Student: How does a binder cover exposed leucine and aromatic side chains while also satisfying the arginines and backbone groups beside them? That is the problem at this site on a Kazal-like domain-containing protein from Bacteroidota.

The target sequence is: MKQFKSFTVVFSVMLLIFSGSCQKSDSECIDESRMSNNPCTLDYNPVCGCDGRTYSNACFADRAGVTRWTPGVCP

The starting minibinder, 76 residues long, is: DNESEEERIRIIREVIALLRKMLKTGKARITRDPEDPSIYYLEMGGQPVKIENLIPMLKNKEMARQVLEVFREVAQ

Modelled complex:
Amino acid sequence: MKQFKSFTVVFSVMLLIFSGSCQKSDSECIDESRMSNNPCTLDYNPVCGCDGRTYSNACFADRAGVTRWTPGVCP
Amino acid sequence: DNESEEERIRIIREVIALLRKMLKTGKARITRDPEDPSIYYLEMGGQPVKIENLIPMLKNKEMARQVLEVFREVAQ
């Protein structure tokens, strides 16, 4: 009976599963502890938040608690 | 999509009304760039805002709400 290959495959799969557990996932866009009422200026440097909303600049995104954004208006 | 456009238009109307109030009460003023006469600024007590940049902000509903929020605070 060839059990050696089975243990190796199971162990490898378990390592792959566990190696993903350290990611702060894309499933949490808004961090409520980051929300603030800090004043923002109206500088026009638009960003697209991970929440799918366009912000006039990163200050508005940060104030809303958005943790990730990309430059530019949302598509 | 008509509902989103109607909401944006309502926001723009309020932004214009607040701008008129801010100019009338002295809480804002419009200045011209001394080196480029085609460039105008809205001064509200902080960093001046290029008026030409208000147009793209008002074309997007979420950015128009951000303009509205700032203008409401200035007009208080």

Tutor: Initially, the binder's second and third helices meet target L42, Y44 and F60, and the third also reaches target R53 and R63. All structures and binding shifts here are computed, with no measurement to confirm them. Each round alters the incumbent, the best design so far.

Student: Is binding preserved, improved or reduced following V67->L?

Tutor: Reduced, by prediction. Binder V67, on helix 3, rests against target L42, whereas the leucine variant cannot be placed reliably on the target. Leucine is hydrophobic too, so its extra length may be the difficulty. Valine stays.

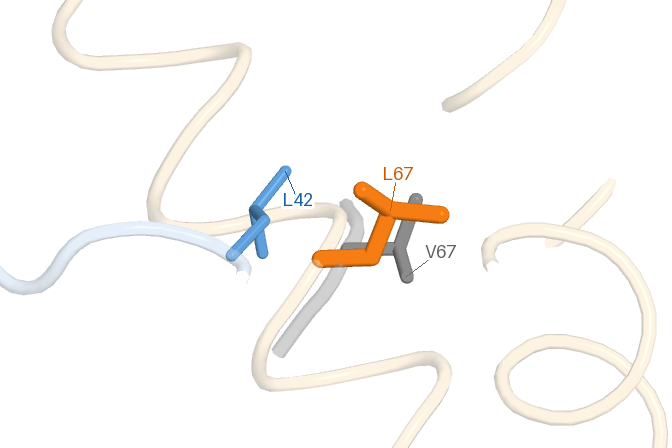
Binder V67->L beside target L42, with the old side chain gray, the new one orange and the target blue. Each close-up shows one of several predicted models, with close polar atoms joined by dashes; the text counts only contacts that most of the models share.

Student: Can I order E62->Q + E69->D without worrying about losing binding?

Tutor: No, binding is expected to drop. On helix 3, binder E62 lies against target R53, and binder E69 forms a salt bridge with target R63. The variant has no dependable bound structure. Removing one charge or shortening the other's reach could be responsible, and neither change is kept.

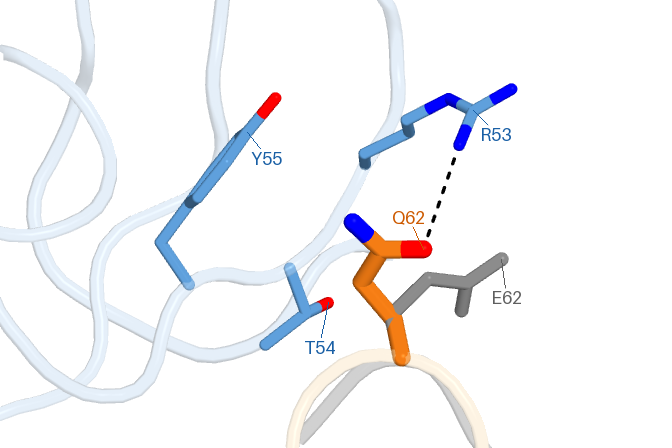
Binder E62->Q with target R53, T54 and Y55.

Student: Give me a verdict on M63->Y: tighter, looser or the same?

Tutor: Much looser, the prediction says. Binder M63, on helix 3, nestles among target Y44, T54, Y55 and S56. With tyrosine, no convincing arrangement emerges. Flexible methionine probably follows contours that a rigid ring cannot, and it remains.

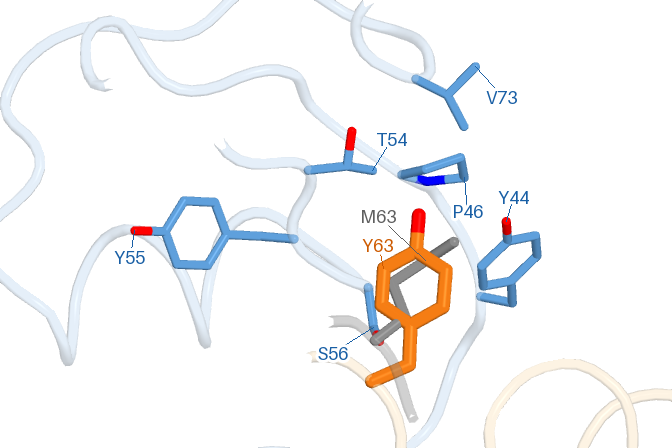
Binder M63->Y among target Y44, P46, T54, Y55, S56 and V73.

Student: Is E62->M likely to gain or lose affinity?

Tutor: It is predicted to lose affinity, so we drop it. Binder E62 contacts target R53, but where methionine would sit is uncertain. An acid plausibly suits that positive neighbour better than a neutral, oily chain does.

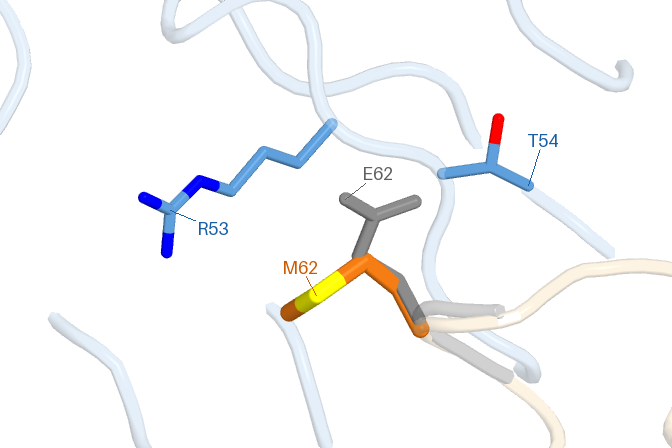
Binder E62->M near target R53 and T54.

Student: Quick check on P56->Q + V67->F: gain, loss or wash?

Tutor: A large computed loss, leaving the starting design in place. Binder P56, on helix 2, touches target Y44, and binder V67 touches target L42. The variant's contacts are unresolved. Crowding at 67 would fit the leucine result, but this round cannot separate the two changes.

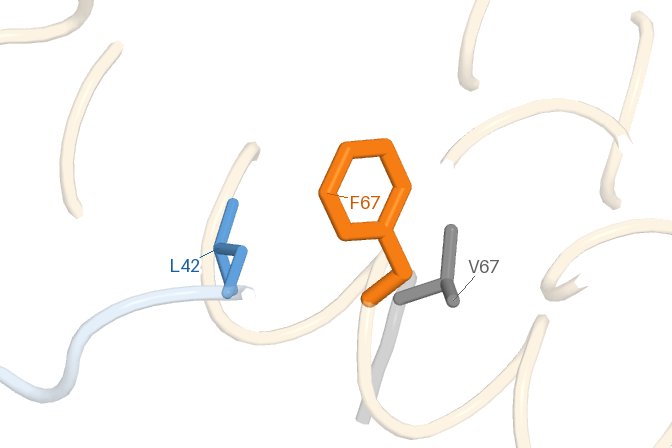
Binder V67->F next to target L42.

Student: Does E62->D preserve, improve or reduce binding?

Tutor: It improves predicted binding and joins the incumbent. Binder D62 still meets target R53, while binder Q66 gains a hydrogen bond to the backbone of target T54. Aspartate keeps the charge on a shorter chain, perhaps letting helix 3 settle better against that strand.

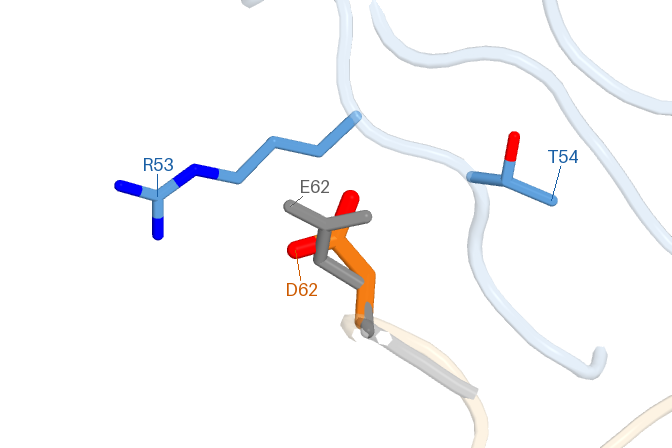
Binder E62->D alongside target R53 and T54.

Student: Could I order P56->K without risking binding?

Tutor: Yes, binding is expected to improve, and lysine is carried forward. Like the proline, binder K56 leans on target Y44. Lysine can lay its hydrocarbon stretch along a ring with its charge exposed, and it restores a backbone NH to the helix. Either might help.

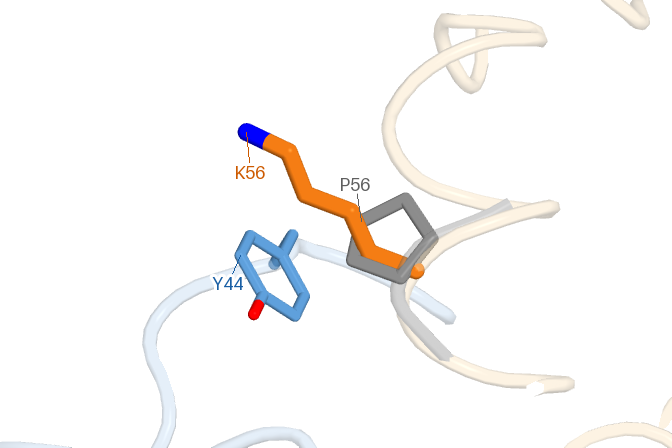
Binder P56->K beside target Y44.

Student: What is the verdict on going back with D62->E: tighter, looser or the same?

Tutor: Looser in the model, so aspartate stays. Both acids contact target R53, but with glutamate, binder V70 loses touch with target F60. This suggests that side-chain length at 62 affects seating farther along helix 3.

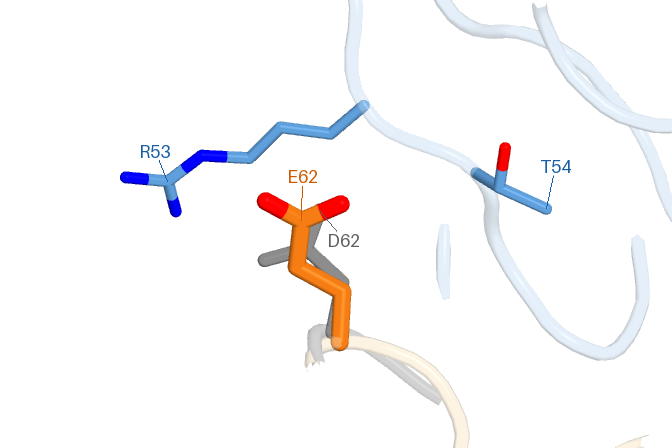
Binder D62->E with target R53 and T54.

Student: Would you expect V70->E to gain or lose affinity?

Tutor: The prediction is that it loses affinity. Binder V70, on helix 3, covers target L42 and F60. Glutamate keeps both contacts and adds a salt bridge to target R63, while binder D62 gains a hydrogen bond to the target's T54 backbone. However, binder V67 parts from target L42. Placing a charge against hydrophobic residues may cost more than the new bonds repay, and valine is retained.

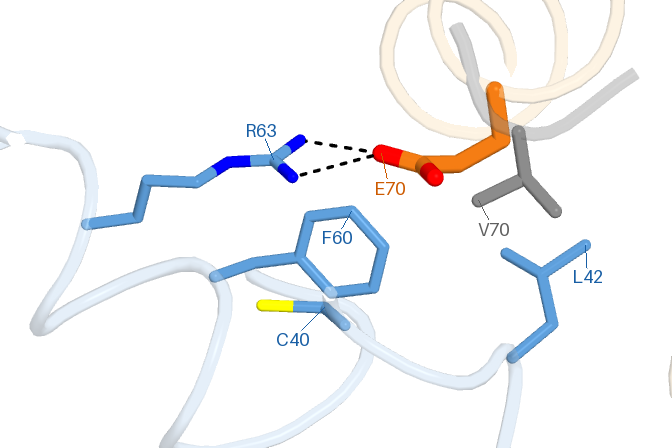
Binder V70->E amid target C40, L42, F60 and R63.

Student: Is N53->V a gain, a loss or a wash?

Tutor: A large predicted loss, so asparagine stays. Either residue at this helix 2 position touches target Y44, and the variant even gains the bond from binder D62 to the target's T54 backbone. The contacts do not explain this one.

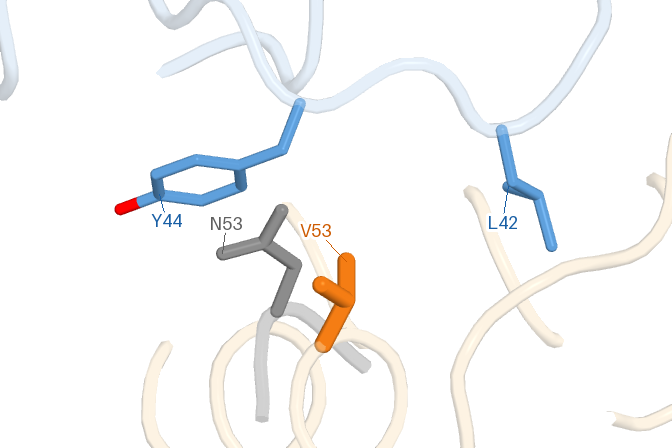
Binder N53->V near target L42 and Y44.

Student: After V70->L, is binding preserved, improved or reduced?

Tutor: Modelled binding is reduced, and the incumbent stands. Leucine keeps valine's contact with target L42 but loses target F60. The salt bridge to target R63 passes from binder E69 to E73, and binder D62 again bonds to the target's T54 backbone. The larger side chain may nudge the helix out of position.

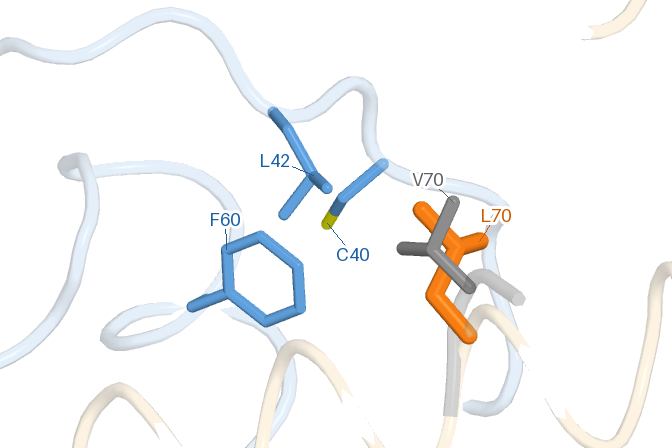
Binder V70->L with target C40, L42 and F60.

Student: Is N60->F safe to order, as far as binding goes?

Tutor: No, predicted binding falls sharply, so it is set aside. Binder N60, in a loop, only grazes target T54. Phenylalanine reaches target V73, but binder D62 loses its contact with target R53. The ring may win its new contact by disturbing the start of helix 3.

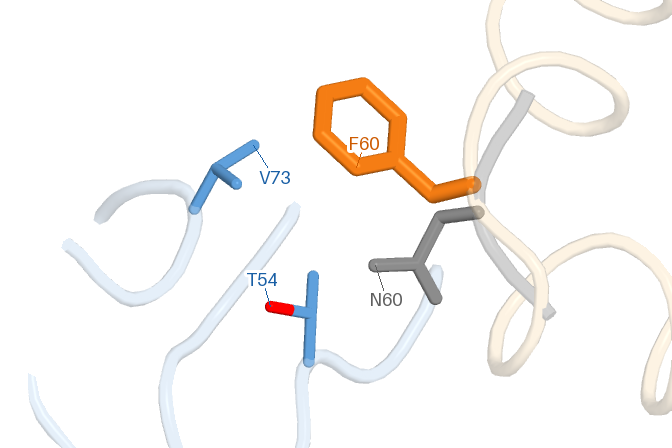
Binder N60->F near target T54 and V73.

Student: Your verdict on P34->K: tighter, looser or the same?

Tutor: About the same, as computed. Neither residue at this binder loop position makes lasting contact with the target, which probably explains the indifference. The incumbent keeps proline.

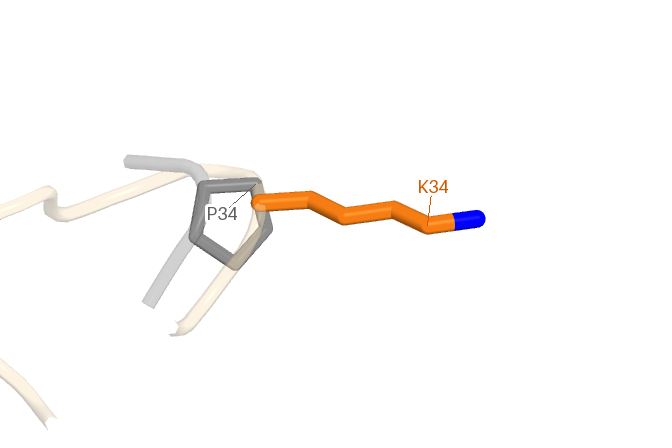
Binder P34->K, with no target residue close enough to draw.

Student: Assess M57->V: is it likely to gain or lose affinity?

Tutor: It is expected to lose a great deal. Binder M57, on helix 2, spans target L42, Y44 and S56, while the valine variant finds no trustworthy placement. A short, branched side chain probably cannot bridge those residues. Methionine stays.

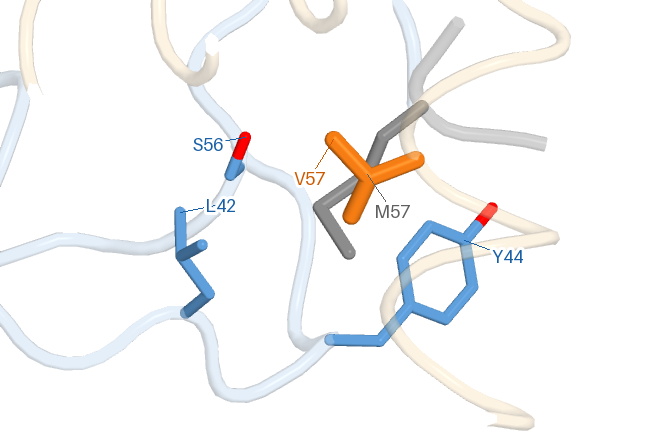
Binder M57->V among target L42, Y44 and S56.

Student: A quick check on I12->V + M44->F: gain, loss or wash?

Tutor: A predicted gain, and both enter the incumbent. Binder position 12, on helix 1, has no persistent target contact before or after, and binder position 44, on strand 2, only brushes target L42 either way. Elsewhere, binder Q47 now meets target T41 and hydrogen-bonds to the target's L42 backbone, while binder D62 bonds to the target's T54 backbone. Repacking within the binder may bring this about, though neither change can be credited alone.

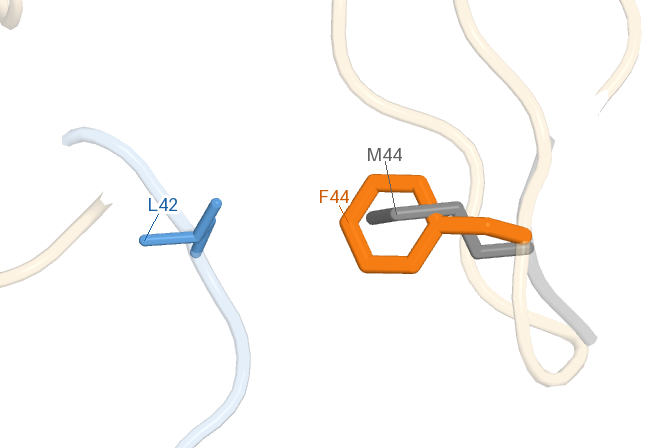
Binder M44->F beside target L42.

Student: With K56->F, is binding preserved, improved or reduced?

Tutor: Greatly reduced, by prediction, so lysine remains. Both side chains contact target Y44, but with phenylalanine, binder D62 loses its bond to the target's T54 backbone. Earlier incumbents manage without that bond, so the contacts hardly account for the size of the drop.

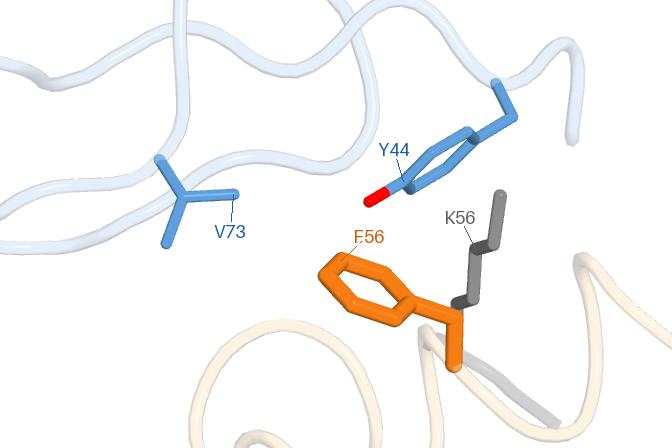
Binder K56->F with target Y44 and V73.

Student: Which design comes out best overall?

Tutor: The one carrying I12->V + M44->F + P56->K + E62->D. Its predicted binding is far better than the starting design's, and its interface is modelled with confidence.

Its sequence is: DNESEEERIRIVREVIALLRKMLKTGKARITRDPEDPSIYYLEFGGQPVKIENLIKMLKNKDMARQVLEVFREVAQ

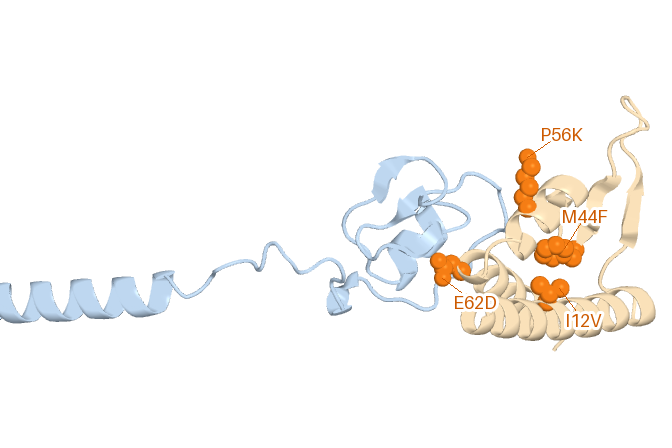
The whole final complex, with the target pale blue, the binder pale orange and side chains that differ from the start as orange spheres.

Student: So what does this target want from a binder?

Tutor: The predictions favor closely fitted hydrophobic side chains at the centre: flexible M57 and M63 around target Y44, and compact V67 and V70 on target L42, with V70 also reaching target F60. Beside target Y44, they prefer binder N53 to valine and binder K56 to proline or phenylalanine.

Around that centre, the favored design is polar. Binder D62 offers a short acid to target R53, binder E69 pairs with target R63, and binder Q47, D62 and Q66 hydrogen-bond to the target's backbone. Binder V12 and F44 are supported only as a pair.

The predictions advise against aromatic rings at binder positions 56, 60 and 63, valine at 57, extra bulk at 67 or 70, an acid at 70, and a longer or uncharged side chain at 62. They also caution against chasing a new hydrogen bond or salt bridge at the expense of the fit around target L42 and F60.